How does a protein grip a surface where charged side chains crowd around a small oily patch? Arginines and glutamates are comfortable in water, so a binder must repay them for any water it displaces while also fitting the nonpolar groups nearby. That is the problem posed by this site on a DUF4440 domain-containing protein from Alphaproteobacteria. Every structure and binding outcome here is computed rather than measured.

The target: MRSTGARDHEELKRLNARINDAENRGDRVFLAAVLAPKFAFQRADPERTVDDAGTFLQKVAPGGERTIRVLKPIQLFNDRALVQCIVTQGGRDYHNLRLFVRRDEEWKLLAWANEPH

The starting binder, a nanobody: QVQLVESGGGVVQTGDSLMLSCTVSGHIFSNSSMGWFRQTPRKQREFVAAINSDGSSTIYGNSVKGRFTVSRDNAKNMVYLRMNSLKPEDTAVYFCAVDKEPGDFARSSLLYDYWGQGTQVTVSS

Folding the sequences together gives this model.
Amino acid sequence: MRSTGARDHEELKRLNARINDAENRGDRVFLAAVLAPKFAFQRADPERTVDDAGTFLQKVAPGGERTIRVLKPIQLFNDRALVQCIVTQGGRDYHNLRLFVRRDEEWKLLAWANEPH
Amino acid sequence: QVQLVESGGGVVQTGDSLMLSCTVSGHIFSNSSMGWFRQTPRKQREFVAAINSDGSSTIYGNSVKGRFTVSRDNAKNMVYLRMNSLKPEDTAVYFCAVDKEPGDFARSSLLYDYWGQGTQVTVSS
Repeated sequence: MRSTGARDHEELKRLNARINDAENRGDRVFLAAVLAPKFAFQRADPERTVDDAGTFLQKVAPGGERTIRVLKPIQLFNDRALVQCIVTQGGRDYHNLRLFVRRDEEWKLLAWANEPH
Repeated sequence: QVQLVESGGGVVQTGDSLMLSCTVSGHIFSNSSMGWFRQTPRKQREFVAAINSDGSSTIYGNSVKGRFTVSRDNAKNMVYLRMNSLKPEDTAVYFCAVDKEPGDFARSSLLYDYWGQGTQVTVSS
């Protein structure tokens, strides 16, 4: 039997794996469902582009061969969680920071930033 | 080939009890966790309850904790939701769902793989 915090860790780990799979498949329906209102993604480009949900979803396409490793610890703050993960694509590693919020008892992705390693 | 069928819905009065059942056909039930969700016409699905594969652990949504009890009978491939002290705000279509991960469960609807068609529960004032 697991504690409440341990269950949140497992749920977030699994959710991040499904986000990775959805990005590889181009599954916009899944990705739209996981985003919180006012979602923002700051990209690592020199201009520090910030995509909202619509822009992020328009850029989603199948054919990515991403793999993901969720880093420990996942930091839990009641209805907030900070998740770091390494996504490897095309032989490059990207460090990702994701802020999740709990809405209606479900974790939703509110904010995301990444950078190459 | 996995089918889930909810039953036991109906119209009841405020304060009544009702038990919903979900029958799972197919081979995956005994290793899977089960969840109950509900939905009203203008809202997203709301997490109600979940139970792990051997029934040793349960979790409840905040709005139903203390009033609802989830249980399972693995020999019959059934999961149950006993709903006590029903209120008008419990009016919804109730769905059962399967989380294929062995021995675990989740609150997020996005982690459930198979869903039933739902059964209506209506609680009158």

Numbering runs sequentially along each chain, not by an antibody scheme. Each round mutates the parent, meaning the best binder so far, and mutated residues lie in its CDR3 loop unless noted.

What does Phe105 to Leu with Leu110 to Gln do to predicted binding? Phe105 rests on the target's Arg7, while Leu110 nestles among the target's Leu15, Phe30, Ala33 and Val34. Binding is predicted to be much weaker. No reliable complex emerges, plausibly because a polar amide suits that oily patch poorly, though either mutation could be responsible.

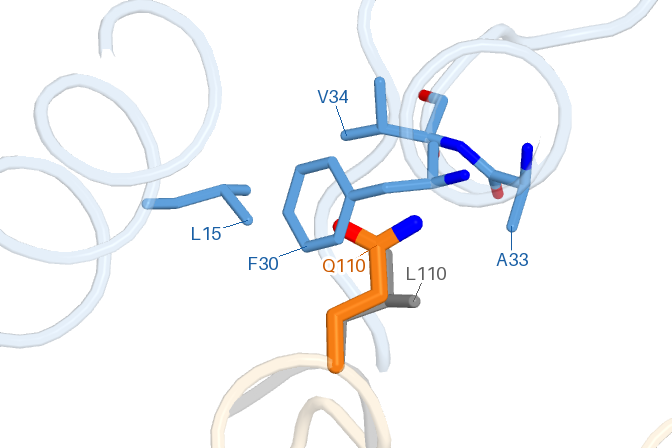
Leu110 to Gln overlaid on the parent's pose near the target's Leu15, Phe30, Ala33 and Val34, with the old side chain gray, the new one orange and target residues blue. Throughout, dashed lines are the polar contacts of just the one model drawn; only those that persist from model to model count as bonds in the text.

What is the net effect of Glu101 to Met with Leu110 to Ser? Glu101 lies against the target's Arg14, and Leu110 covers the oily patch. The prediction is a large loss. The binder finds no dependable placement; serine is probably too small and polar to replace leucine.

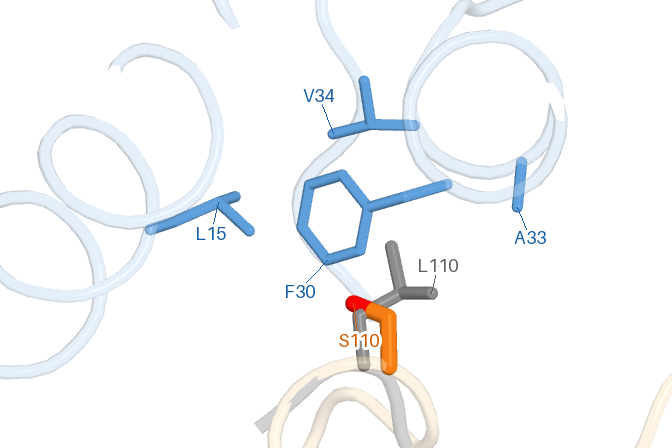
Leu110 to Ser overlaid on the parent's pose, by the target's Leu15, Phe30, Ala33 and Val34.

Does Leu110 to Ile with Leu111 to Glu outperform the parent? Next to Leu110's patch, Leu111 sits among the target's Glu11, Arg14, Leu15 and Arg18. No, it is predicted to fall far short. Its docking is uncertain. Despite the nearby arginines, glutamate may suffer from being tucked against the target's Leu15 and Glu11.

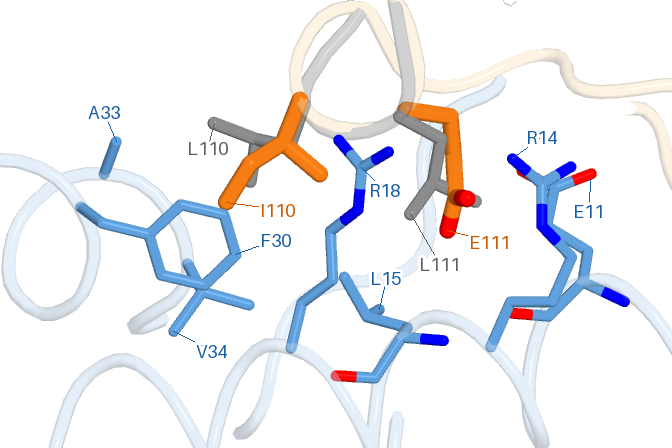
Leu110 to Ile and Leu111 to Glu overlaid on the parent's pose, near the target's Glu11, Arg14, Leu15, Arg18 and Phe30.

Is the binder better or worse with Phe105 to Trp and Leu111 to Trp? These residues meet the target's Arg7 and its helix from Glu11 to Arg18, respectively. Far worse, by prediction. No convincing complex forms, suggesting that at least one position lacks room for tryptophan.

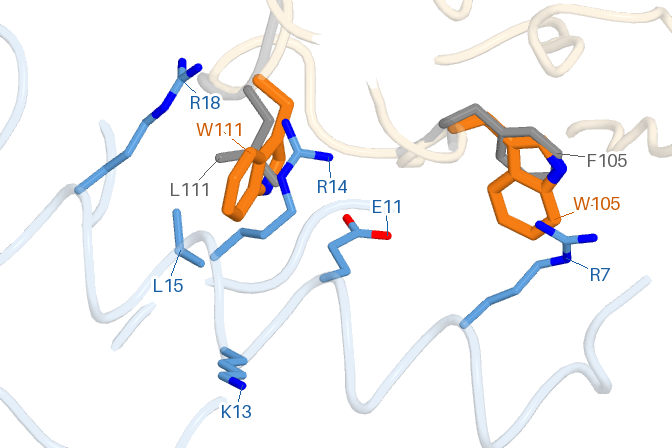
Leu111 to Trp and Phe105 to Trp overlaid on the parent's pose, near the target's Arg7, Glu11, Arg14, Leu15 and Arg18.

What follows from Glu101 to Tyr with Leu111 to Phe? Both original residues touch the target's Arg14. Predicted binding weakens greatly. Without a trustworthy pose the cause is unclear, but being nonpolar may not suffice at 111, where a flat ring fills space differently from leucine.

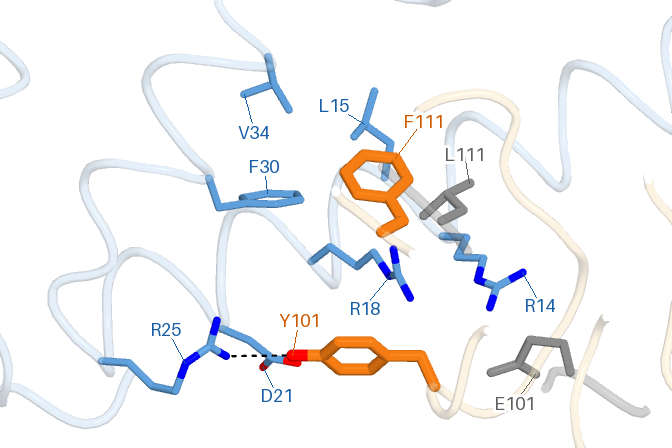
Leu111 to Phe and Glu101 to Tyr, with the target's Arg14, Leu15, Arg18 and Phe30.

What is the overall effect of Ser57 to Asp, in CDR2, with Ser109 to Arg? Ser57 hydrogen-bonds to the target's Arg7, and Ser109 to the target's Glu106. A large gain is predicted. Asp57 forms a salt bridge with Arg7 and touches the target's Met1, while Arg109 forms one with Glu106. Pairing opposite charges likely outweighs two costs: Arg109 nears the target's Lys108, and the binder's Arg107 loses its bridge to the target's Glu11. Both mutations enter the parent.

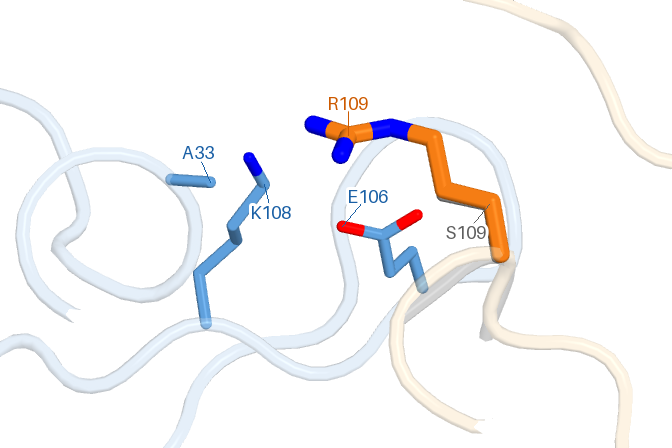
Ser109 to Arg, with the target's Ala33, Glu106 and Lys108.

Does Phe105 to Ile with Ser108 to Arg beat this new parent? Phe105 leans on the target's Arg7; Ser108 touches the target's Glu106 and makes a backbone hydrogen bond with its Glu11. No, the variant is predicted to do much worse. It has no settled pose. The glutamates might welcome a positive charge, but arginine may be too long to fit here.

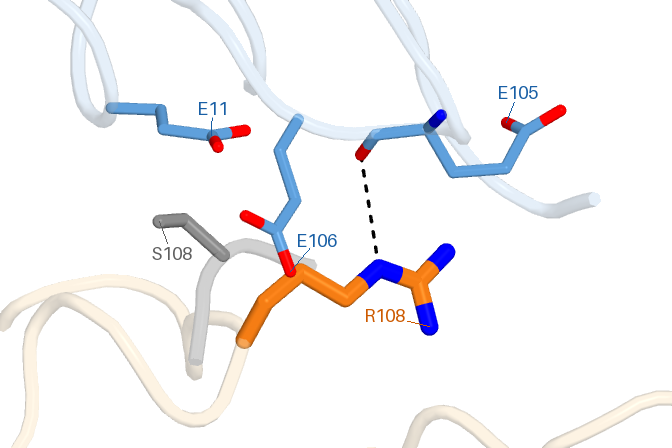
Ser108 to Arg, with the target's Glu11, Glu105 and Glu106.

Does Phe105 to Ile with Ser33 to Ala, in CDR1, leave the binder ahead of the parent or behind it? Phe105 contacts the target's Arg7, whereas Ser33 has no lasting partner on the target. Ahead, in the prediction. Ile105 only grazes Arg7, Ala33 of the binder stays clear of the target, and the binder's Glu101 leaves the target's Arg14, so the contacts do not explain the gain. Both mutations are kept. Since Ile105 is tolerated here, Arg108 becomes the likelier cause of the previous loss.

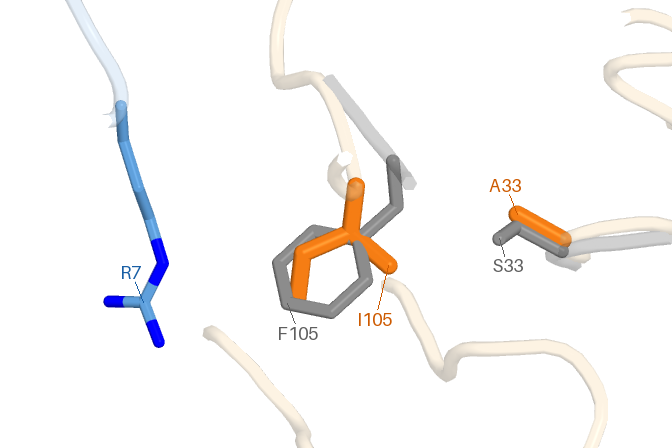
Phe105 to Ile and Ser33 to Ala, with the target's Arg7.

How does binding respond to Ala106 to His with Leu111 to Phe? Both original side chains lie against the target's Glu11. It is predicted to become much weaker. No reliable arrangement appears. Phe111 again accompanies a heavy loss, although histidine could also crowd the helix.

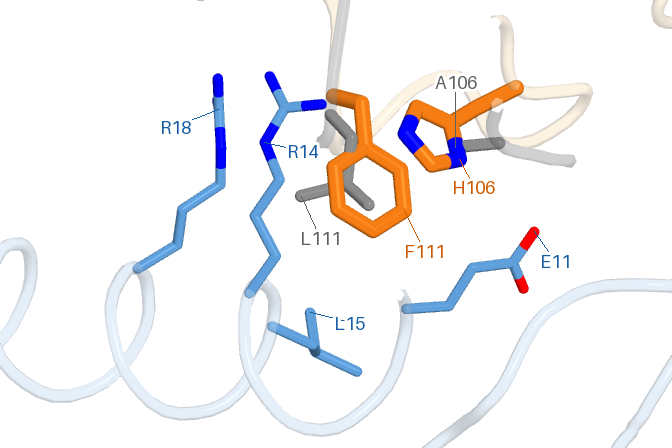
Leu111 to Phe and Ala106 to His, with the target's Glu11, Arg14, Leu15 and Arg18.

What is the net result of Asp57 back to Ser with Asp99 to Trp? These aspartates form salt bridges with the target's Arg7 and Arg14, respectively. A large predicted loss. Ser57 manages a hydrogen bond to Arg7 and Trp99 lies against Arg14, but neither neutral group offsets an arginine's charge, which probably accounts for the drop.

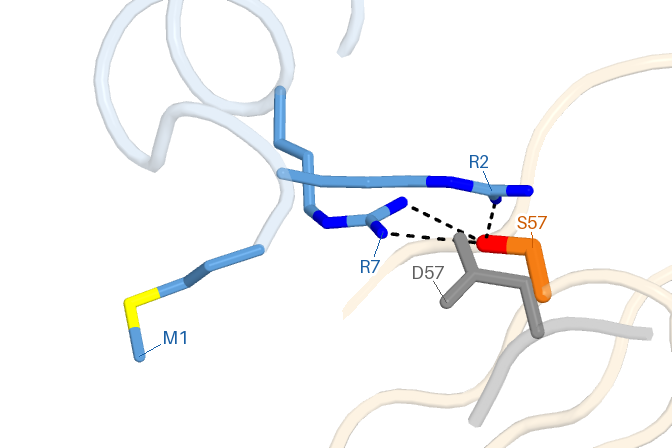
Asp57 to Ser, with the target's Met1, Arg2 and Arg7.

Does Asp99 to Glu with Tyr112 to Asp improve on the parent? Asp99 pairs with the target's Arg14, and Tyr112 just brushes the target's Arg18. No, predicted binding is far poorer. The pose becomes doubtful. The salt bridge may need aspartate's shorter reach, or the tyrosine may support the loop's shape.

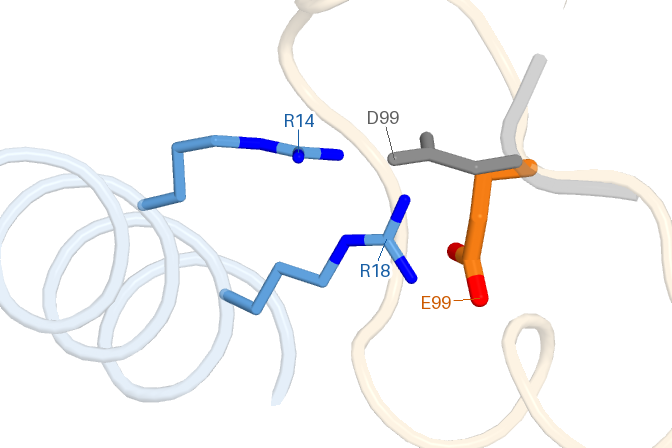
Asp99 to Glu overlaid on the parent's pose, near the target's Arg14 and Arg18.

Does the binder fare better or worse after Asp104 to Leu with Ser108 to Tyr? Asp104 bridges to the target's Arg2 and Arg7 and touches its Glu10 and Arg14; Ser108 meets its Glu11 and Glu106. Much worse, as modelled. Leu104 makes only glancing contact. Tyr108 reaches the target's Leu15, Glu106 and Trp107, and the binder's Arg107 gains salt bridges, but the binder's Asn62 and Arg109 lose backbone hydrogen bonds to the target's Glu105 and Glu106. The ring may be prying that edge apart.

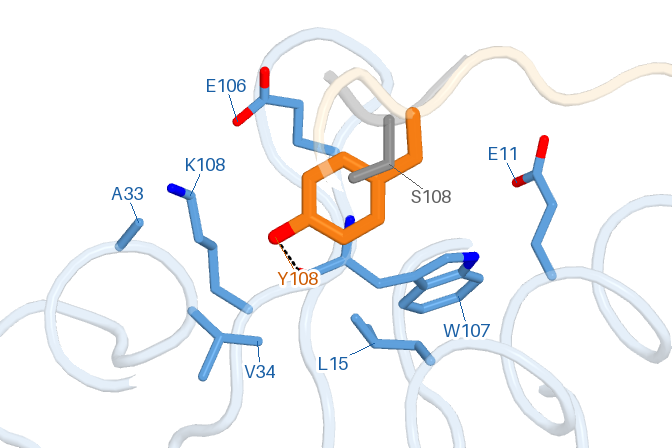
Ser108 to Tyr, with the target's Glu11, Leu15, Glu106 and Trp107.

What consequence has Gly103 to Gln with Asp104 to Gly? Gly103 has no consistent target contact, while Asp104 holds its two salt bridges. Binding is predicted to strengthen. Gln103 makes a backbone hydrogen bond with the target's Arg2, Gly104 only skims the target's Arg14, and the binder's Glu101 returns to that arginine. Perhaps glycine lets the loop settle, or removing a charge near the target's Glu10 helps. Both mutations join the parent.

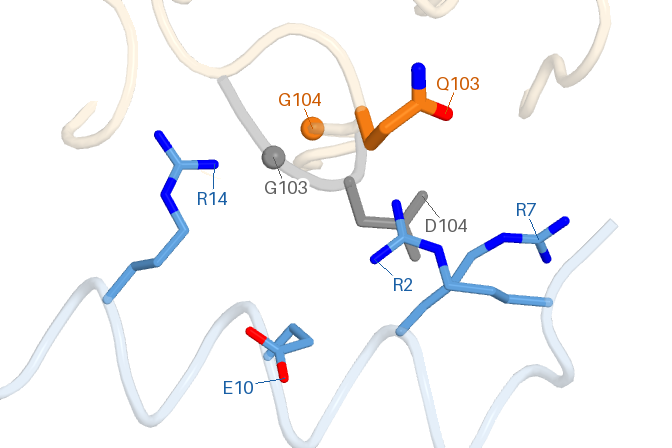
Asp104 to Gly and Gly103 to Gln, with the target's Arg2, Arg7, Glu10 and Arg14.

What is the net effect of Asp99 to Glu with Leu110 to Glu? Asp99 still pairs with the target's Arg14, and Leu110 still covers the oily patch. The computed loss is large. No credible complex remains. Burying a charge among nonpolar groups is likely costly, though Glu99 also featured in an earlier loss.

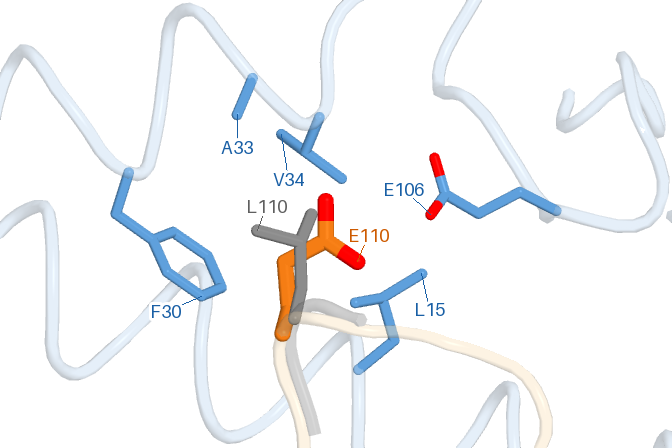
Leu110 to Glu overlaid on the parent's pose, near the target's Leu15, Phe30, Ala33, Val34 and Glu106.

Does Gly104 to Ala with Leu110 to Ile surpass the parent? Gly104 scarcely meets the target's Arg14; Leu110 touches all four patch residues and makes a backbone hydrogen bond with the target's Arg18. No, it is predicted to underperform. Ala104 remains marginal. Ile110 keeps the target's Leu15, Phe30 and Val34 but loses Ala33 and that hydrogen bond. Despite new polar contacts elsewhere, isoleucine's earlier branching seems to fit less well.

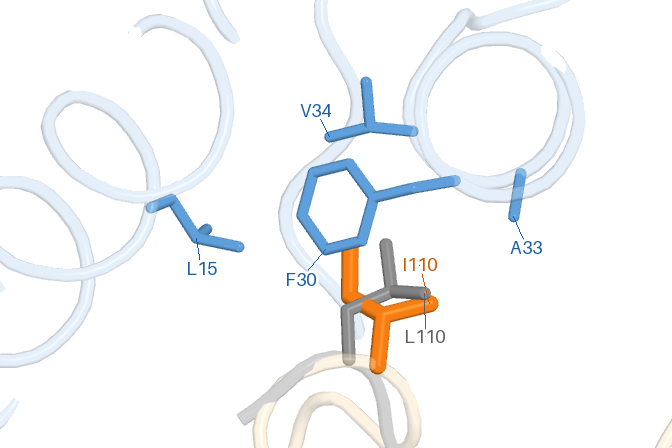
Leu110 to Ile, with the target's Leu15, Phe30, Ala33 and Val34.

With Arg107 to Lys and Ser108 to Arg, is the binder predicted to hold the target more or less tightly than the parent does? Arg107 now bridges to the target's Glu105, and both residues make backbone hydrogen bonds with the target's Glu11. Far less tightly, the prediction says. The binder has no secure pose. Lysine may contribute, but every larger residue tried at 108 has accompanied a steep loss, suggesting limited room.

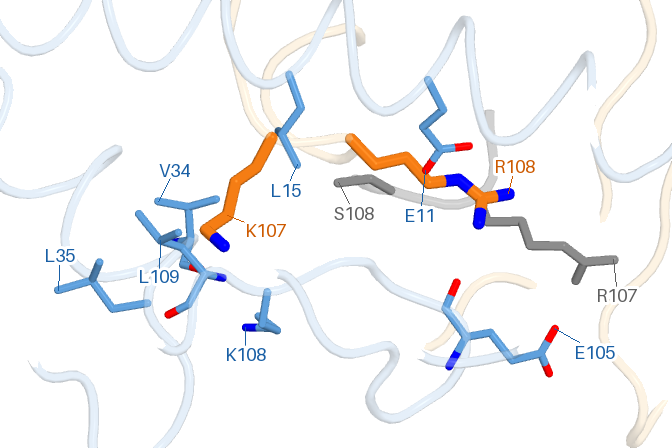
Ser108 to Arg and Arg107 to Lys overlaid on the parent's pose, near the target's Glu11, Leu15, Val34 and Glu105.

The best design overall therefore carries Ser33 to Ala, Ser57 to Asp, Gly103 to Gln, Asp104 to Gly, Phe105 to Ile and Ser109 to Arg. It is predicted to bind far better than the starting nanobody, with a confidently modelled interface.

Its sequence: QVQLVESGGGVVQTGDSLMLSCTVSGHIFSNSAMGWFRQTPRKQREFVAAINSDGSDTIYGNSVKGRFTVSRDNAKNMVYLRMNSLKPEDTAVYFCAVDKEPQGIARSRLLYDYWGQGTQVTVSS

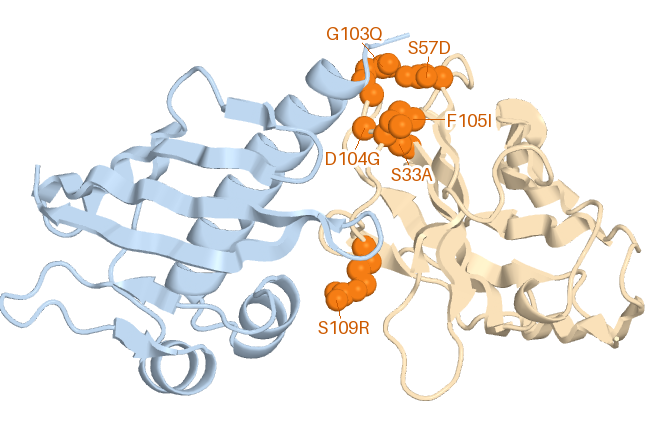
The whole final complex, with the target pale blue, the binder pale orange and side chains that differ from the start as orange spheres.

What does this target want? Mutations came in pairs, so individual preferences are inferences, but the predictions favor a core of two leucines: Leu110 on the target's Leu15, Phe30, Ala33 and Val34, and Leu111 against its Glu11, Arg14, Leu15 and Arg18. Around them they favor opposite charges, with the binder's Asp57, Asp99 and Asp113 facing the target's Arg7, Arg14 and Arg18, and the binder's Arg107 and Arg109 facing the target's Glu105 and Glu106. Not every salt bridge is needed, since glycine serves at binder position 104, and position 105 needs no aromatic ring. The predictions favor keeping serine at 108 and aspartate at 99, and avoiding polar side chains at 110 and rings or a negative charge at 111.